A small helical protein offers an antibody a surface on which acidic and basic side chains lie among hydrophobic ones. Covering the hydrophobic groups means taking water away from their charged neighbours, a cost that has to be repaid with salt bridges or hydrogen bonds. The target here is such a protein, a helix-turn-helix transcriptional regulator from Carnobacterium, and the binder is an antibody Fv. All structures and effects on binding described below are inferred by computation, and none has been observed in an experiment.

The target sequence is: MIESFAEKVERRLSDKGMTNYFLAKKLGISPSYLSEILNGKKLAIEQRVKIAEYLEFKLEIADVRKPLNVKGKEVAR

The starting Fv is: VH: EVQLVESGGGLVQPGGSLRLSCVASGFTFSDYGMNWVRQAPGKGLEWLSYISDDGSSIYYADSVKGRFTISRDNAKNSMYLQMNSLRAEDTAVYYCVRALGGFGSSFIYVFLKSWGQGTLVTVSS VL: DIVMTQSPLSLPVTPGEPASISCRSSQSLLELFFNLLDWYLQKPGQSPQLLIYLASIRASGVPDRFSGSGSGTDFTLKISRVEAEDVGVYYCMQGRLPRTFGQGTRLEIK

Binder residues are marked HC (heavy chain) or LC (light chain) and numbered sequentially along each chain, not by an antibody scheme. Unmarked residues belong to the target. Each step mutates the parent sequence, the best design up to that point. The starting Fv has no reliably predicted binding mode, so its residues cannot be assigned contacts.

The first step combines HC Phe107Gly in CDR-H3, LC Phe34Glu in CDR-L1 and LC Ile57Phe in CDR-L2. If these mutations are introduced, the predicted verdict for binding is impairment. The placement of the Fv remains uncertain, so no contact explains the loss, and the parent sequence stands.

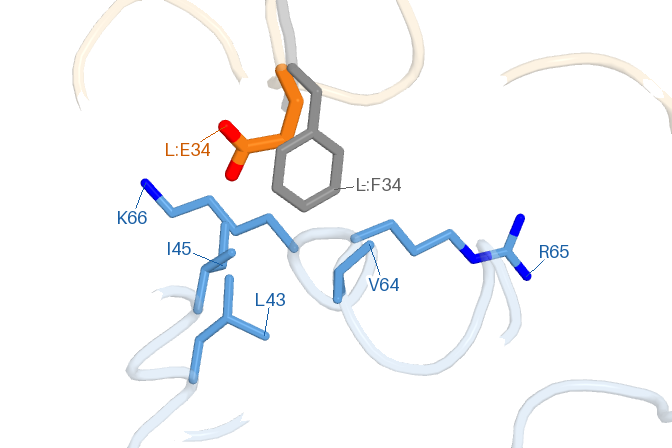
LC Phe34Glu near target Leu43, Ile45, Val64, Arg65 and Lys66, with the old binder laid onto the new pose, the old side chain in gray, the new in orange and the target's residues in blue. In every panel, a dashed line is a polar contact in that particular model; a bond that most other predictions lack is treated as absent in the text.

The next step makes HC Ser105Arg, HC Ser106Gly, LC Phe34Leu and LC Ile57Arg. Carrying these, the Fv is predicted to be a weaker binder than the parent sequence. Two added positive charges and a more flexible CDR-H3 bring no dependable binding mode, and the mutations are dropped.

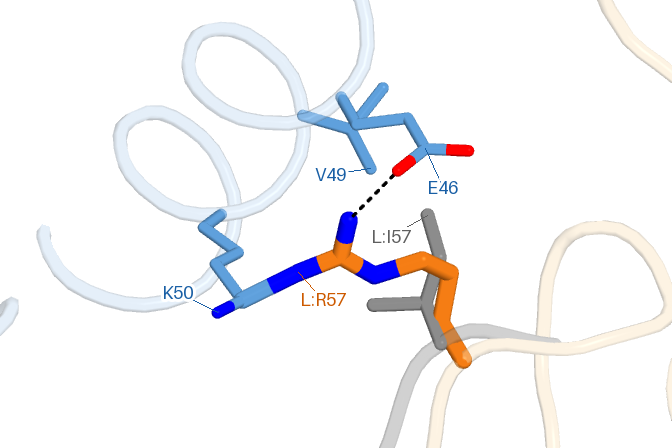
LC Ile57Arg with target Glu46, Val49 and Lys50.

HC Gly101Tyr and HC Phe107Ile add an aromatic ring at one point in CDR-H3 and remove one at another. Introduced into the parent sequence, they produce essentially no net change in computed binding. The complex is still ill defined, and neither is retained.

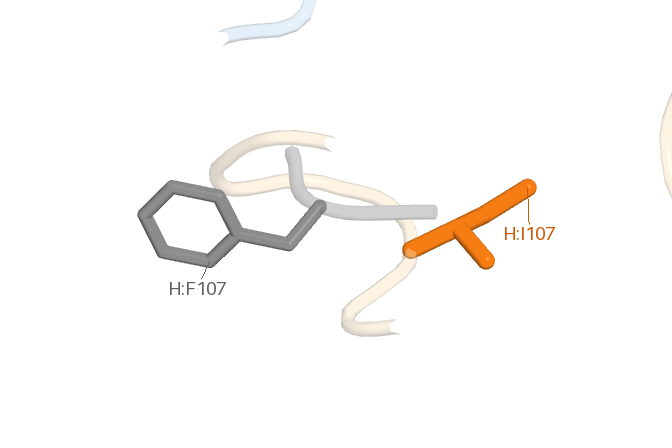
HC Phe107Ile, with the old binder laid onto the new pose and no target residue close enough to be drawn.

HC Ser106His is then tried with LC Phe34Pro and LC Ala59Gly, both of which alter a loop's backbone freedom. With these in place, the expected result is impaired binding. Again there is no trustworthy structure to interpret, and the starting Fv remains the parent sequence.

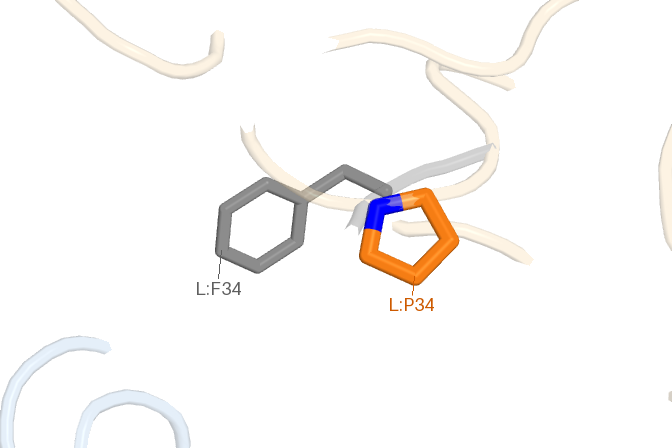
LC Phe34Pro, with the old binder laid onto the new pose and no target residue within drawing range.

The following step changes two neighbours in CDR-H3, neither with a known partner, through HC Ser106Arg and HC Phe107Tyr. Carrying this pair, the Fv is predicted to be a far stronger binder, and it becomes the parent sequence. A well-defined complex now appears. HC Arg106 forms a salt bridge with Glu60 and a main-chain hydrogen bond with Ile61, while HC Tyr107 lies against Lys58 and Glu60. A charge pair beside a backbone pairing plausibly fixes the register of CDR-H3 along this target loop, although the shares of the two mutations cannot be separated.

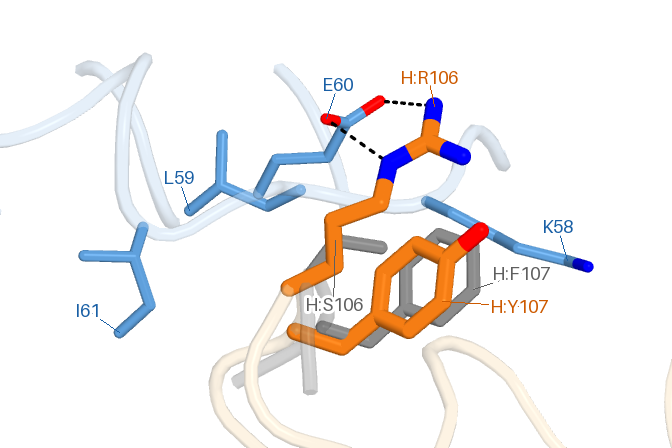
HC Ser106Arg and HC Phe107Tyr with target Lys58, Leu59, Glu60 and Ile61.

LC Ser60Tyr replaces a CDR-L2 serine that hydrogen-bonds to Glu53 through both its backbone and its side chain. Introduced alone, it produces a predicted gain in binding and is carried forward. The tyrosine keeps the backbone bond and rests against Lys26 and Tyr54. LC Tyr53 acquires a hydrogen bond to Glu53, while its bond to the Val49 backbone and that of HC Lys113 to the Glu53 backbone disappear. The likely benefit is that the ring covers surface a serine cannot reach, without leaving Glu53 unpaired.

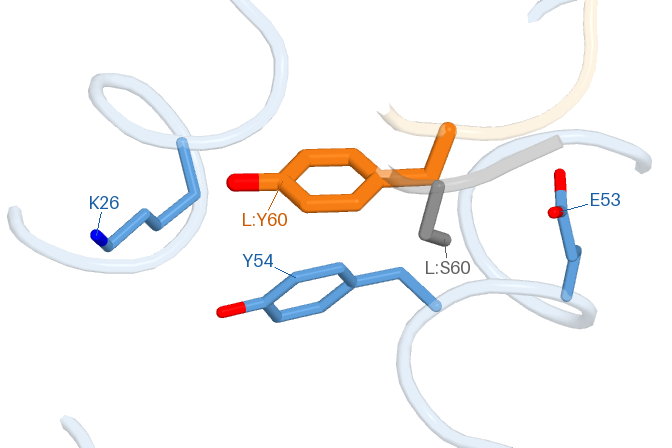
LC Ser60Tyr with target Lys26, Glu53 and Tyr54.

LC Tyr60Asp next replaces that ring, together with HC Asp31Gly at a CDR-H1 residue that only grazes Lys58. If both are introduced, the computed verdict is severe impairment, and the parent sequence is kept. LC Asp60 forms a salt bridge with Lys26 and still contacts Glu53 and Tyr54, HC Gly31 stays marginal, and HC Phe111 loses its packing on Glu53. An exposed salt bridge may be poor compensation for an aromatic ring, especially when it puts an acid near Glu53, but the glycine could also contribute.

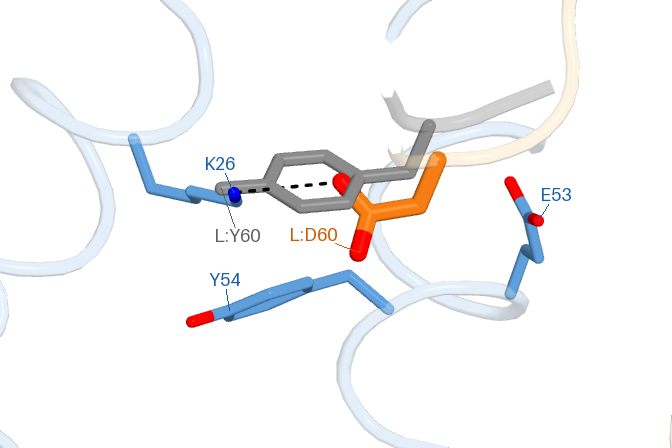
LC Tyr60Asp with target Lys26, Glu53 and Tyr54.

HC Asp31Gly recurs with HC Arg98Tyr and LC Tyr53Gly. The CDR-H3 arginine forms a salt bridge with Glu56, and the framework tyrosine lies on Val49 and Glu53 and hydrogen-bonds to the latter. Carrying all three, the Fv is expected to be a far weaker binder. HC Tyr98 scarcely reaches Glu56, and LC Gly53 has no lasting contact. HC Gly31 gains a backbone hydrogen bond to Lys58, and HC Tyr32, HC Leu100 and HC Phe111 find new packing, but this apparently cannot make up for depriving two glutamates of polar partners. The set is discarded.

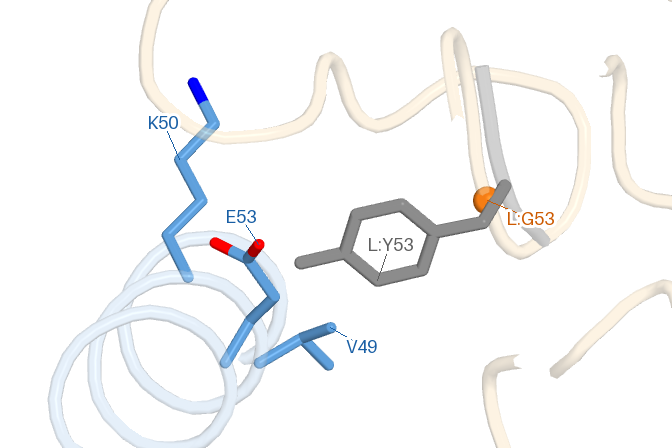
LC Tyr53Gly with target Val49, Lys50 and Glu53.

LC Tyr53Leu changes the same framework position, alongside HC Gly102Arg at a glycine that brushes Lys58. Introduced into the parent sequence, these produce a predicted loss in binding and are not kept. The leucine preserves the packing on Val49 and Glu53 but cannot form the hydrogen bond, and the arginine finds no steady partner. New hydrogen bonds from HC Asp31 to Lys58 and from HC Lys113 to the Glu53 backbone do not rescue the design. Both replacements of LC Tyr53 are consistent with a role for its hydroxyl, though neither is tested alone.

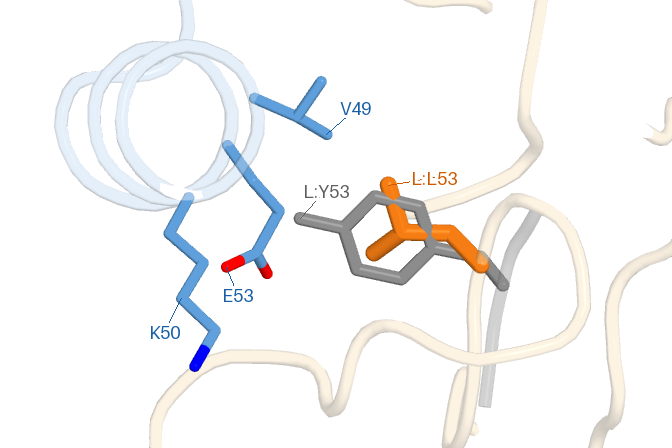
LC Tyr53Leu with target Val49, Lys50 and Glu53.

The next mutations are HC Tyr32Phe, HC Ile108Val and HC Lys113Tyr. HC Tyr32 packs against Glu56 and hydrogen-bonds to its backbone. HC Ile108 pairs its main chain with Leu59 and touches Leu59, Glu60, Ile61 and Val64, while HC Lys113 forms a salt bridge with Glu53. If the three are introduced, the predicted verdict is improvement, and they enter the parent sequence. HC Phe32 keeps only the packing, and HC Val108 keeps the main-chain pairing and its contacts with Leu59 and Ile61. HC Tyr113 both covers Glu53 and hydrogen-bonds to it, which may suit a partly buried glutamate better than a flexible lysine does. Since several contacts are lost, the structure explains the gain only in part.

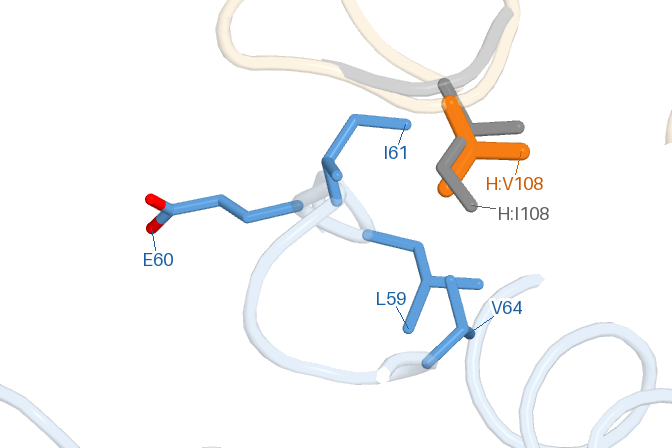
HC Ile108Val with target Leu59, Glu60, Ile61 and Val64.

HC Asp53Lys, HC Ser105Thr, LC Leu32Ser and LC Ala59Ile follow. In the parent sequence, HC Asp53 of CDR-H2 forms a salt bridge with Lys58 and LC Leu32 of CDR-L1 packs against Ile61, while HC Ser105 and LC Ala59 merely skim Ile61 and Glu53, respectively. Carrying these mutations, the Fv is modelled as a far weaker binder, and they are set aside. It adopts a different pose, in which HC Lys53 and LC Ser32 are disengaged, HC Thr105 remains peripheral and LC Ile59 meets Glu46. Reversing the charge facing Lys58 and removing a hydrophobic partner of Ile61 are both plausible causes.

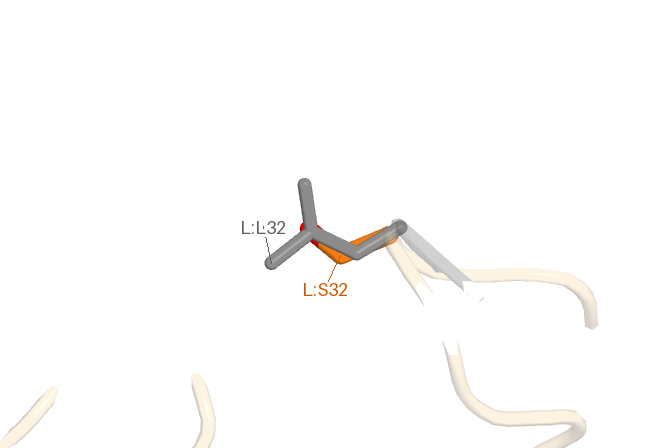
LC Leu32Ser, with the old binder laid onto the new pose and no target residue near enough to be drawn.

HC Asp31Glu lengthens the acid that grazes Lys58, and is joined by HC Ala99His, HC Tyr109Phe and HC Val110Gly at CDR-H3 positions with no persistent target contact. Together they produce a gain in predicted binding and define a new parent sequence. HC Glu31 reaches Arg12 to form a salt bridge, albeit close to the like charge of Asp15. HC Phe109 settles against Val49, Ala52, Glu53 and Leu59, whereas HC His99 and HC Gly110 stay out of contact. LC Phe34 moves from Val49 to Ile61, and LC Leu54 now meets Val49. Losing the hydroxyl may let the ring enter this largely nonpolar patch, perhaps helped by the flexible glycine beside it, but no mutation can be credited individually.

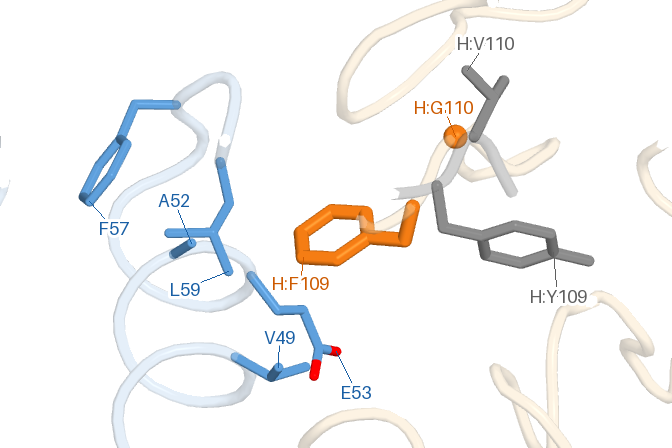
HC Tyr109Phe and HC Val110Gly with target Val49, Ala52, Glu53, Phe57 and Leu59.

HC Gly102Asp and HC Ser105Trp enlarge two CDR-H3 residues that lightly touch Lys58 and Ile61, respectively. If they are introduced, the expected verdict is severe impairment, so the parent sequence stays. The tryptophan packs on Ile61, and the aspartate makes only glancing contact with Lys58 and Leu59. The pose shifts, giving HC Phe103, LC Phe33 and LC Phe34 new hydrophobic contacts but breaking the salt bridges of HC Glu31 with Arg12 and HC Arg106 with Glu60. The added packing seems not to repay that displacement.

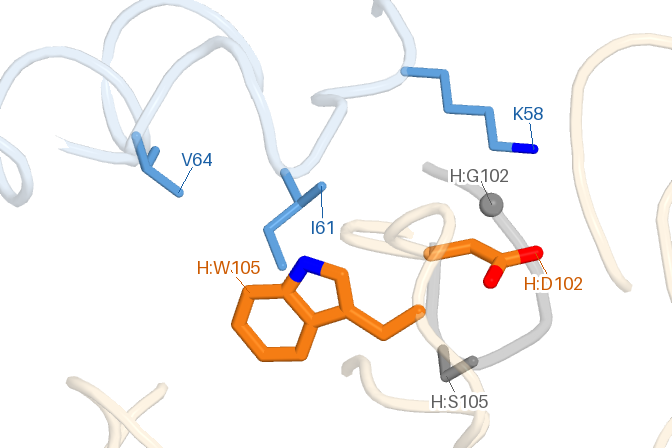
HC Gly102Asp and HC Ser105Trp with target Lys58, Ile61 and Val64.

HC Gly101Asp places an acid where the glycine just brushes Phe57 and Lys58. Carrying this single mutation, the Fv is predicted to be a far weaker binder, and it is not adopted. The aspartate does pack on Lys58 and form a salt bridge with it, but the pose shifts and the bridges from HC Asp53 to Lys58 and from HC Arg106 to Glu60 are lost. HC Phe103 gains contact with Val49 and Leu59, and HC Glu31 moves clear of Asp15. The new acid probably competes for a lysine that already has a partner, pulling CDR-H3 out of position.

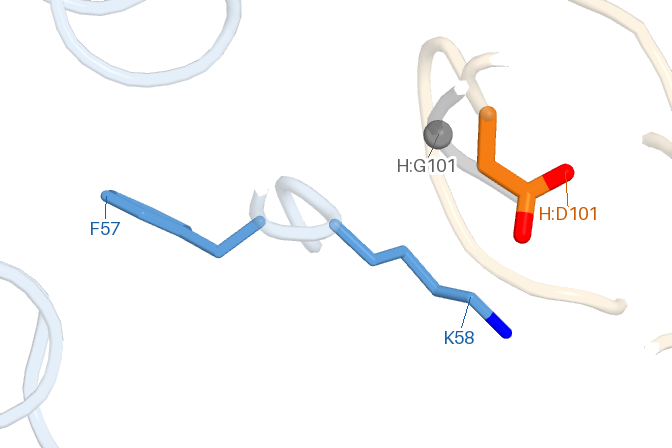
HC Gly101Asp with target Phe57 and Lys58.

HC Phe111Tyr adds a hydroxyl to a CDR-H3 ring that has only slight contact with Glu53. Introduced into the parent sequence, it produces a computed loss in binding and is rejected. The tyrosine only grazes Val49 and gains no hydrogen bond to the target. Although LC Phe34 picks up Val49, HC Val108 loses contact with Ile61 and Val64, and HC Phe109 with Val49. The hydroxyl thus appears to disturb neighbouring hydrophobic packing while offering little in return.

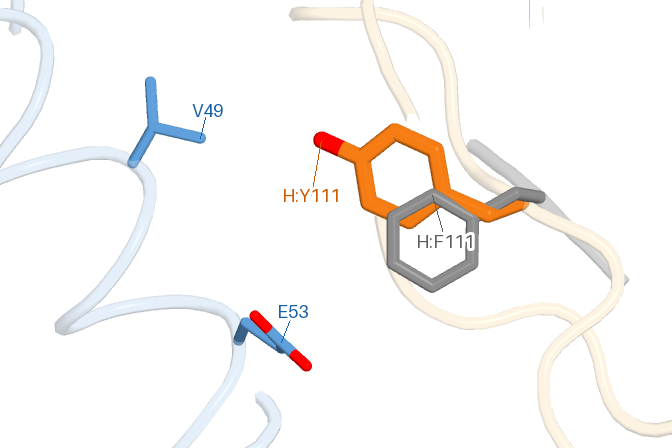
HC Phe111Tyr with target Val49 and Glu53.

The best design overall is therefore the parent sequence established by HC Asp31Glu, Ala99His, Tyr109Phe and Val110Gly, which also retains HC Tyr32Phe, Ser106Arg, Phe107Tyr, Ile108Val and Lys113Tyr and LC Ser60Tyr. It is predicted to bind far better than the starting Fv, through a confidently modelled interface.

Its sequence is: VH: EVQLVESGGGLVQPGGSLRLSCVASGFTFSEFGMNWVRQAPGKGLEWLSYISDDGSSIYYADSVKGRFTISRDNAKNSMYLQMNSLRAEDTAVYYCVRHLGGFGSRYVFGFLYSWGQGTLVTVSS VL: DIVMTQSPLSLPVTPGEPASISCRSSQSLLELFFNLLDWYLQKPGQSPQLLIYLASIRAYGVPDRFSGSGSGTDFTLKISRVEAEDVGVYYCMQGRLPRTFGQGTRLEIK

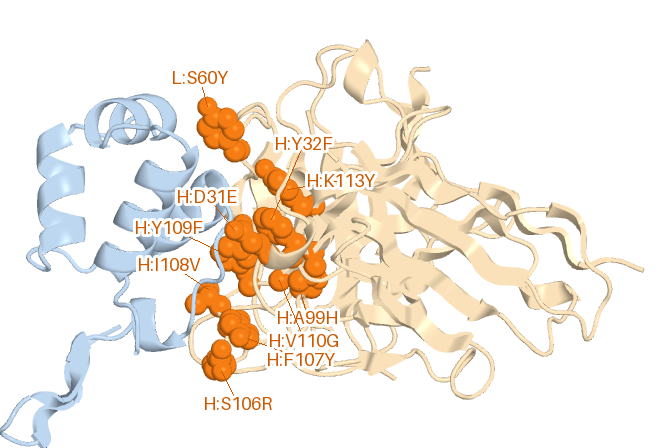
The final complex, with the target in pale blue, the binder in pale orange and the side chains that differ from the start as orange spheres.

For this target, the predictions favor a CDR-H3 that pairs its backbone with Leu59 and Ile61, with an arginine at HC 106 for Glu60 and a tyrosine at HC 107 over Lys58 and Glu60. The hydrophobic surface formed by Ile45, Val49, Ala52, Leu59, Ile61 and Val64 calls for nonpolar side chains, supplied by HC Val108, HC Phe109, LC Leu32, LC Phe34, LC Leu54 and LC Ile57. The surrounding charges are best matched one to one, with HC Arg98 at Glu56, HC Asp53 at Lys58 and HC Glu31 at Arg12. Around Glu53 and Tyr54, the models prefer tyrosines at LC 53 and LC 60, which combine packing with hydrogen bonding.

The predictions disfavor a second acid competing for Lys58, charged replacements for the glycines at HC 101 and HC 102, a hydroxyl on HC Phe111, and trading the two light-chain tyrosines for smaller residues, although several of these changes are seen only in combination. At this site, a new salt bridge is expected to help only if it leaves the existing charge pairs and packing in place.